A long, mostly hydrophobic helical surface poses an awkward chemical problem. Its leucines, isoleucines and valines offer few directional bonds, so a binder has to match them by shape while accommodating the polar and charged side chains along the edges. Our example is a WXG100 family type VII secretion target from Bacillales.

The target sequence: MGINVGEAVRQANKLENYADNLRVANNSLESLQSTLNSAWQADEMVYVNRAINEINKDLLNIVNQLNKVESQIVSTAYEIKREEEREKAEREAAERAKEEAARKR

The starting design, a 63-residue minibinder with two helices: MSAAKRFARRVVKSLKKTLETIDENLTETIDEPEDEDPKEELRAIERALDRAMERAEEIWEAV

The predicted pose of the binder on its target:
């Protein structure tokens, strides 16, 4: 029994969905920041703006890492699949060589 | 509490819920892979989610 590429792709799709949810959250934070900057003139706005900027940076980093892991999962699954196919071909070639040698005797 | 503060609290609350949901689902996903490379990357993502949740708490307390 070999690698299940379909399961690897399903796991990668979960990560892509998480990244999409975080992009939506990032858009909401940008909208919040725009609204607050036009509507709110209190001293704590400096702190809130800085915190929003830091959250946006964290979300973008998380999105990038999720996309990286997604790619790694899929790429690794196909690499293992190729190795399994190569090993099978080597076994089949060895069997043909044994059969050919037996016939020449 | 001004309208702007109520709006900010609503957005931060929604962000916290989203981060918590992803964190819980990632914990289940981390246990599934057998390979150590994806597990290490998923743990790094979980730590980054924890940092983002801490910052969301800071905003919540400030507003």
């Amino acid at each position: 029994m070999g690698i299940n590429v379909g399961e690897a792709v399903r796991q990668a799709n979960k990560l892509e969905n998480y990244a999409d949810n975080l992009r939506v959250a990032n858009n909401s934070l940008e909208s919040l920041q725009s609204t607050l900057n036009s509507a709110w003139q209190a001293d704590e706005m400096v702190y809130v703006n800085r915190a929003i900027n830091e959250i946006n940076k964290d979300l973008l980093n998380i999105v990038n890492q999720l996309n990286k892991v997604e790619s790694q999962i899929v790429s690794t699954a196909y690499e293992i699949k190729r190795e399994e196919e190569r090993e099978k071909a080597e076994r089949e070639a060895a069997e043909r060589a044994k059969e050919e040698a037996a016939r020449k005797r | 509490m001004s309208a702007a503060k109520r709006f900010a609290r609503r957005v931060v609350k929604s962000l916290k819920k989203t981060l918590e949901t992803i964190d819980e689902n990632l914990t289940e996903t981390i246990d599934e892979p057998e390979d150590e490379d994806p597990k290490e990357e998923l743990r790094a993502i979980e730590r980054a989610l924890d940092r983002a949740m801490e910052r969301a708490e800071e905003i919540w307390e400030a507003v």

All structures and binding outcomes here come from computation, with no experimental measurement behind them. Each round mutates the best design so far, called the baseline, and is compared with it.

## Round 1: Lys16 to Met, Ala48 to Lys

In the binder's first helix, Lys16 makes no lasting contact with the target. In the second, Ala48 rests against target Ile62. The pair of mutations is predicted to boost binding, and both enter the baseline.

Met16 stays out of the interface, while Lys48 touches target Ile62 and Gln65. Lysine's long hydrocarbon stem may extend the packing, though a contribution from Met16 cannot be excluded.

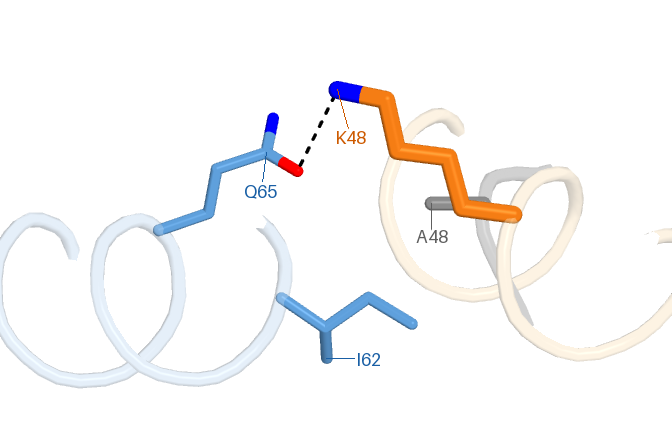
Ala48 to Lys beside target Ile62 and Gln65, with the old side chain gray, the new one orange and target residues blue. These views use one predicted model apiece and draw its polar contacts as dashes; some don't hold up in repeat predictions, and the text doesn't count them.

## Round 2: Glu28 to Asp, Thr29 to Val

Both positions lie late in the binder's first helix, and neither touches the target consistently. This version comes out ahead in the prediction, so both mutations stay.

Asp28 remains uninvolved, but Val29 meets target Leu15. Swapping threonine's hydroxyl for a methyl plausibly suits that oily neighbor, although it is not tested alone. Nearby, binder Glu32 loses a hydrogen bond to target Gln11.

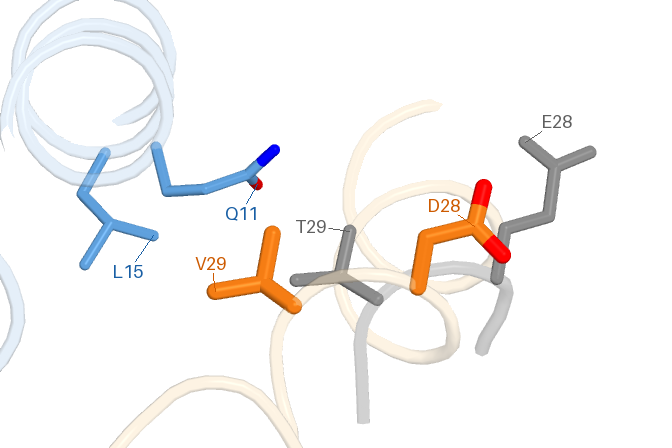
Thr29 to Val and Glu28 to Asp, with target Gln11 and Leu15.

## Round 3: Phe7 to Leu, Asn25 to Ser

On the binder's first helix, Phe7 covers target Ser31, Leu32 and Thr35, while Asn25 leans on target Tyr18. Together, the mutations are predicted to diminish binding and are dropped.

Leu7 keeps target Leu32 and Thr35 but misses Ser31, and Ser25 adds a hydrogen bond to target Tyr18. Both side chains are smaller, so lost surface may outweigh the new bond.

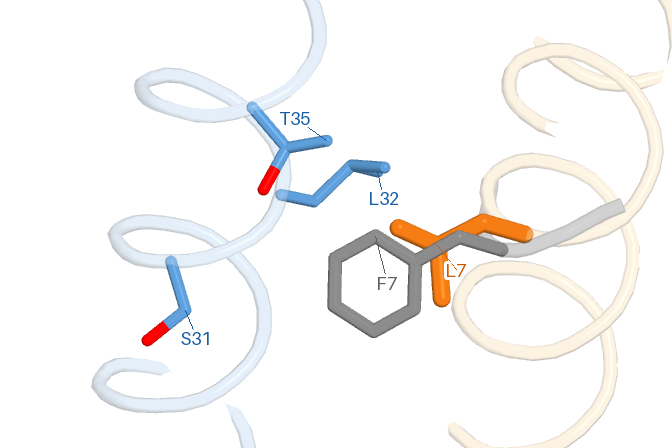
Phe7 to Leu, with target Ser31, Leu32 and Thr35.

## Round 4: Leu15 to Ile

The binder's Leu15, midway along the first helix, spans target Leu29 and Ile55. Its isomer comes out behind in the prediction, and the baseline stands.

Ile15 touches target Ala25 and Leu29 but lets go of Ile55. Branching closer to the backbone probably puts its bulk in a less useful place.

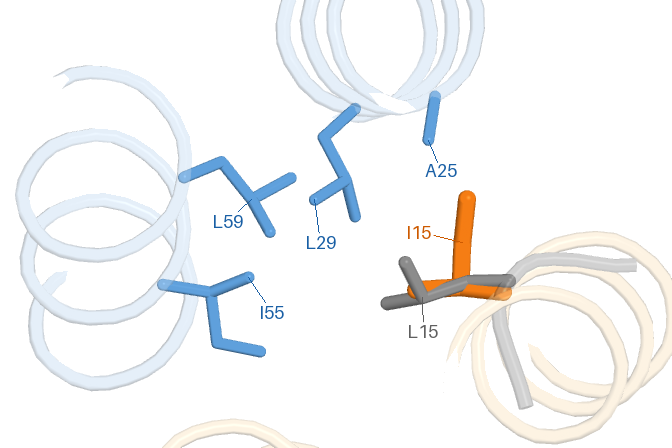
Leu15 to Ile, with target Ala25, Leu29, Ile55 and Leu59.

## Round 5: Arg55 to Lys

Arg55, on the binder's second helix, lies along target Glu54 and Ile55 and forms a salt bridge with Glu54. Lysine is predicted to destabilize the complex and is set aside.

Lys55 keeps the packing but pairs with target Asp58, which loses its bridge to binder Arg51. Arginine's broad charged tip may organize this acidic patch better.

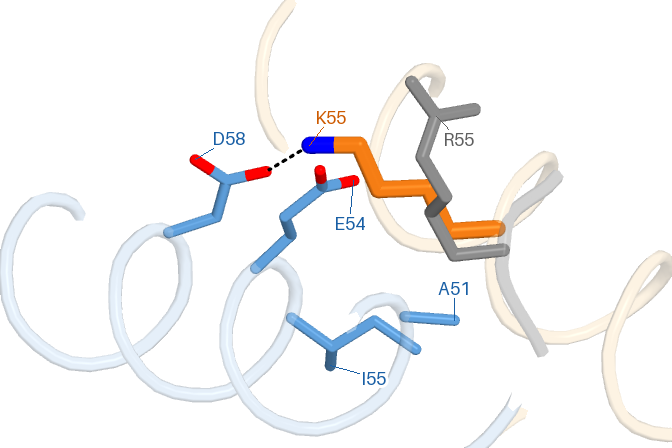
Arg55 to Lys, with target Ala51, Glu54, Ile55 and Asp58.

## Round 6: Leu15 to Met, Pro38 to Lys

Binder Leu15 contacts target Leu29 and Ile55, while Pro38, early in the second helix, only grazes target Val69 and Gln72. The prediction puts this pair behind the baseline, so neither is kept.

Met15 retains leucine's partners, and Lys38 reaches target Gln72 and Ile73. Binder Glu41, however, loses its polar links to target Gln65 and Lys68. The cost could lie there or in methionine's greater flexibility.

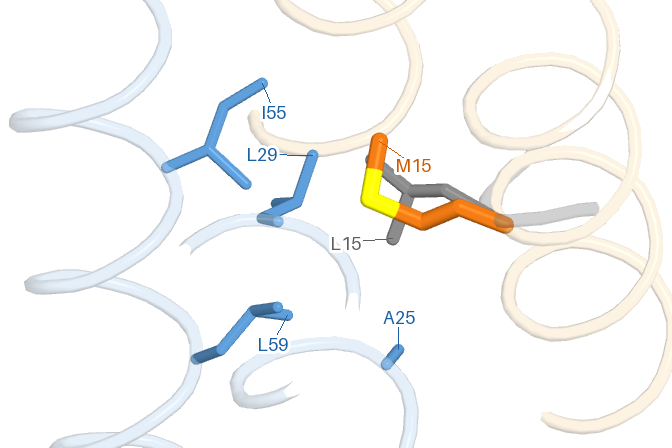
Leu15 to Met, with target Ala25, Leu29, Ile55 and Leu59.

## Round 7: Glu32 to Asp, Arg55 to Lys

Glu32, ending the binder's first helix, touches target Gln11 and sits near the like charge of target Glu7. Binder Arg55 again starts against target Glu54 and Ile55. Predicted binding is essentially unchanged, and the baseline holds.

Asp32 hydrogen bonds to target Gln11, still close to Glu7, while Lys55 forms no salt bridge. Since Lys55 alone fares worse, Asp32 may be offsetting its cost.

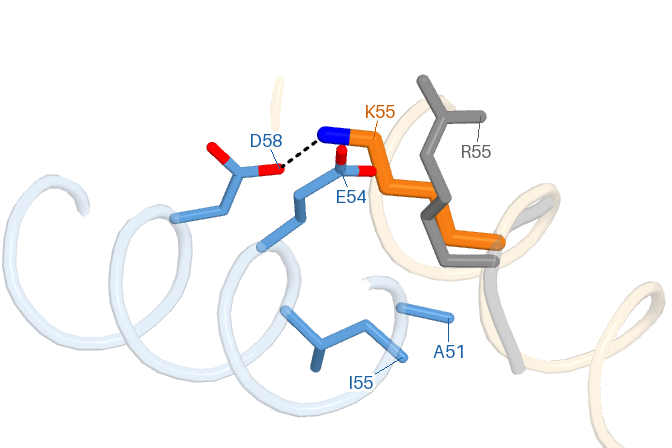
Arg55 to Lys, with target Ala51, Glu54, Ile55 and Asp58.

## Round 8: Leu15 to Lys

This mutation puts a charge where binder Leu15 meets target Leu29 and Ile55. It is predicted to diminish binding sharply and is discarded.

The model finds no reliable placement for the binder, so there are no new contacts to read. Burying a charge among hydrocarbons is the likely problem.

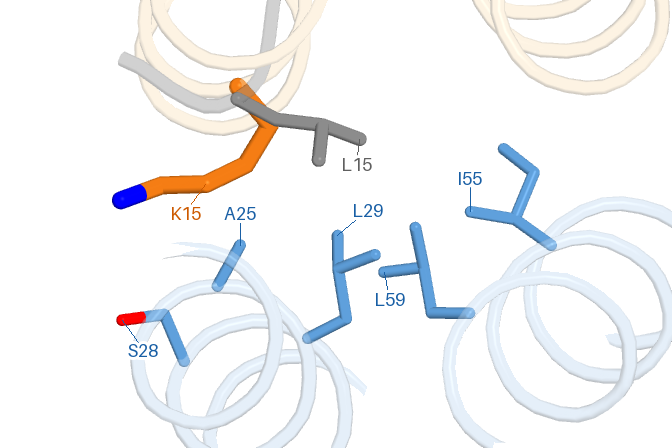
Leu15 to Lys, with target Ala25, Ser28, Leu29, Ile55 and Leu59.

## Round 9: Leu42 to Phe, Arg51 to Val

On the binder's second helix, Leu42 nestles against target Leu15 and Val69, and Arg51 forms a salt bridge with target Asp58. The variant comes out far behind in the prediction and goes no further.

Phe42 keeps the same partners, while Val51 merely brushes target Asp58. The lost bridge, a crowded ring or valine's poor fit to helices could each contribute.

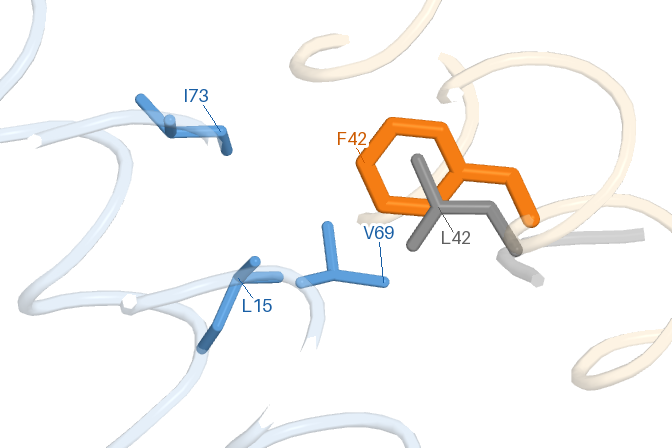
Leu42 to Phe, with target Leu15, Val69 and Ile73.

## Round 10: Asn25 to Leu

Asn25, in the binder's first helix, rests on target Tyr18. Leucine is predicted to destabilize the complex severely, so asparagine stays.

No trustworthy bound structure emerges, leaving the cause unclear. Both asparagine and serine sit against the tyrosine, so this spot may prefer a compact polar group.

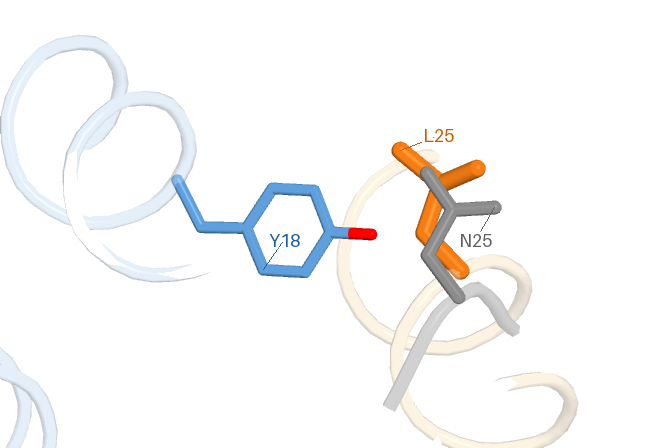
Asn25 to Leu, with target Tyr18.

## Round 11: Ile22 to Val

A helical turn earlier, binder Ile22 touches target Tyr18 and Leu22. Trimming it is predicted to diminish binding, and the mutation is dropped.

Val22 has the same neighbors, but being one carbon smaller, it probably fills the space less snugly.

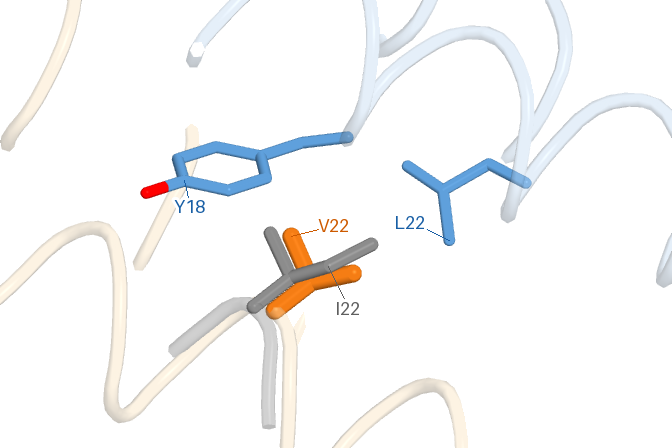
Ile22 to Val, with target Tyr18 and Leu22.

## Round 12: Ile59 to Leu

Near the end of the binder's second helix, Ile59 contacts target Ala51 and Ile52. Leucine comes out ahead in the prediction and joins the baseline.

Leu59 trades target Ala51 for Val48 and Ile55 while keeping Ile52. As at binder position 15, branching farther from the backbone seems to give better reach into the hydrophobic surface.

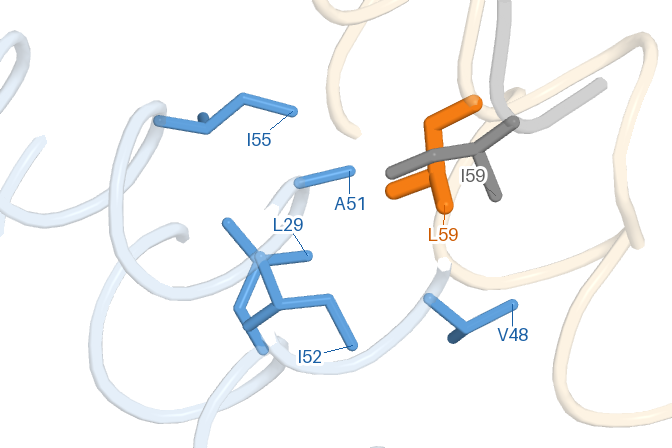
Ile59 to Leu, with target Leu29, Val48, Ala51, Ile52 and Ile55.

## Round 13: Phe7 to Ile, Ala56 to Lys

Binder Phe7 now lies on target Leu32 and Thr35, while Ala56, in the second helix, just skims target Ile55. The combination is predicted to diminish binding greatly and is abandoned.

The model cannot settle on a convincing complex. Losing the flat ring, forcing a charge against the target's isoleucine, or both could be responsible.

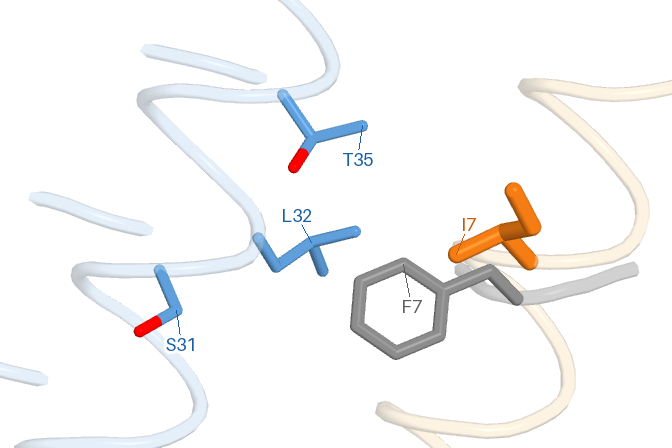
Phe7 to Ile, with target Ser31, Leu32 and Thr35.

## Round 14: Ala8 to Leu

Ala8, early in the binder's first helix, tucks against target Leu32 and Leu36. With leucine, the design comes out behind in the prediction, so alanine remains.

Leu8 additionally reaches target Val48, but binder Val11 and Leu15 lose target Leu29, and binder Leu15 also loses target Ile55. The larger side chain appears to wedge the helix away.

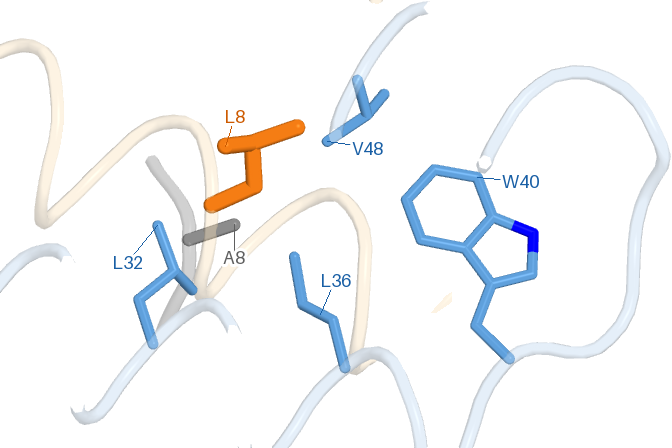
Ala8 to Leu, with target Leu32, Leu36, Trp40 and Val48.

## Round 15: Pro33 to Leu

Pro33 sits in the loop between the binder's helices, with no persistent target contact. Leucine here is predicted to stabilize the complex and is carried forward.

Leu33 reaches target Gln11 and Ile73. Binder Val29 also settles against target Lys14 and Leu15, and binder Pro38 against target Ile73. A hydrophobic side chain on a freer backbone likely draws this end into the interface.

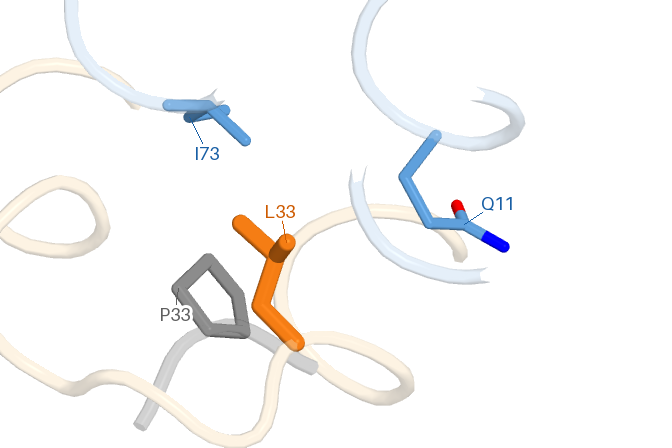
Pro33 to Leu, with target Gln11 and Ile73.

## Round 16: Ala52 to Leu

Ala52, on the binder's second helix, makes only glancing contact with target Asp58. The mutation comes out about level in the prediction and is not adopted.

Leu52 touches target Ile55, Asp58 and Leu59, but binder Leu15 loses target Leu29 and Ile55. The gain and loss may simply cancel.

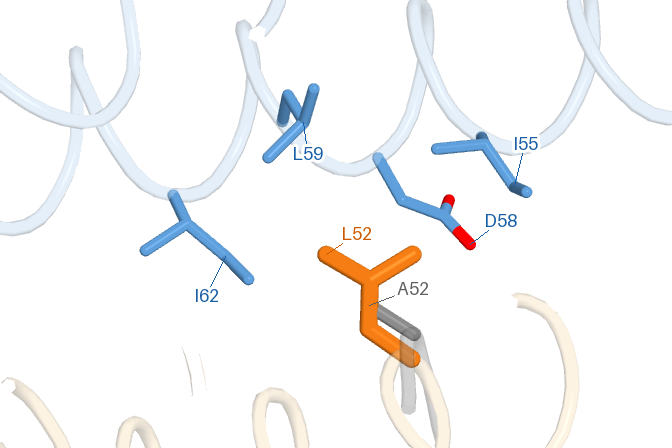
Ala52 to Leu, with target Ile55, Asp58, Leu59 and Ile62.

## Round 17: Val11 to Ile

Val11, in the binder's first helix, meets target Ser28, Leu29 and Leu32. Predicted binding hardly moves, so the baseline keeps valine.

Ile11 has the same partners, suggesting that the extra carbon fits but buries little more.

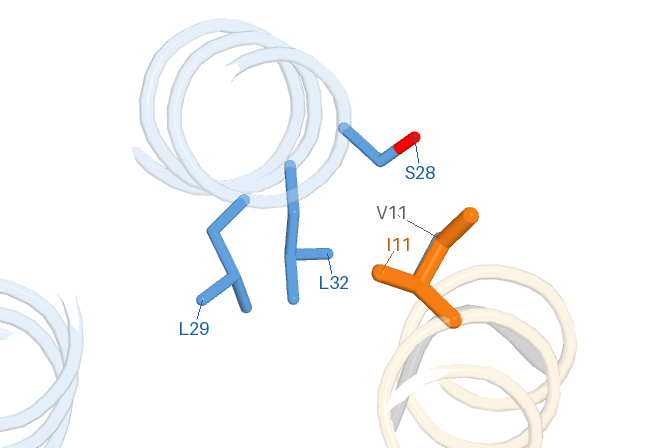
Val11 to Ile, with target Ser28, Leu29 and Leu32.

## What this target wants

The best design is the round 15 baseline, which comes out far ahead of the start in the prediction and has a confidently modelled interface. It carries Lys16 to Met, Glu28 to Asp, Thr29 to Val, Pro33 to Leu, Ala48 to Lys and Ile59 to Leu.

Its sequence: MSAAKRFARRVVKSLMKTLETIDENLTDVIDELEDEDPKEELRAIERKLDRAMERAEELWEAV

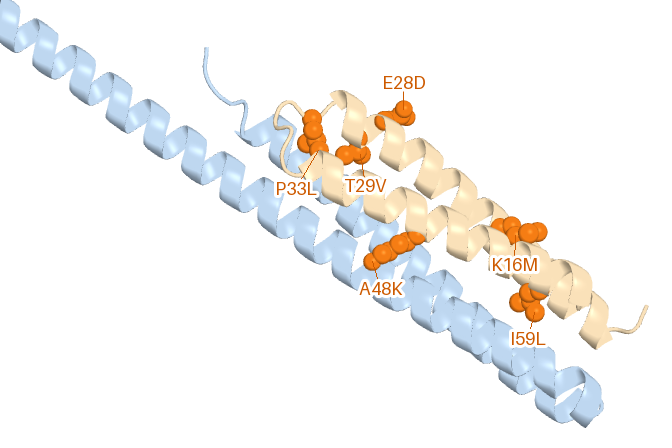
The final complex, with the target pale blue, the binder pale orange and side chains that differ from the start as orange spheres.

The predictions favor a hydrophobic stripe cut closely to shape. On the binder's first helix, that means a small Ala8 against target Leu32 and Leu36, valine or isoleucine at position 11, Leu15 across target Leu29 and Ile55, and Ile22 beside target Tyr18 and Leu22. Phe7 is worth keeping, though its replacements are tested only in pairs.

On the binder's second helix, Leu42, Ile45 and Leu49 continue the stripe along target Val69, Leu66 and Ile62. The clearest predicted gains come at the ends of the interface, from binder Leu59 near target Val48, Ile52 and Ile55 and from binder Leu33 near target Ile73. Binder Val29 and Lys48 probably help too.

At the edges, the predictions favor polar groups: binder Asn25 by target Tyr18, and binder Arg55 facing target Glu54 and Asp58. They argue against a charge at binder position 15, leucine at 25, and added bulk that wins contacts by displacing its neighbors.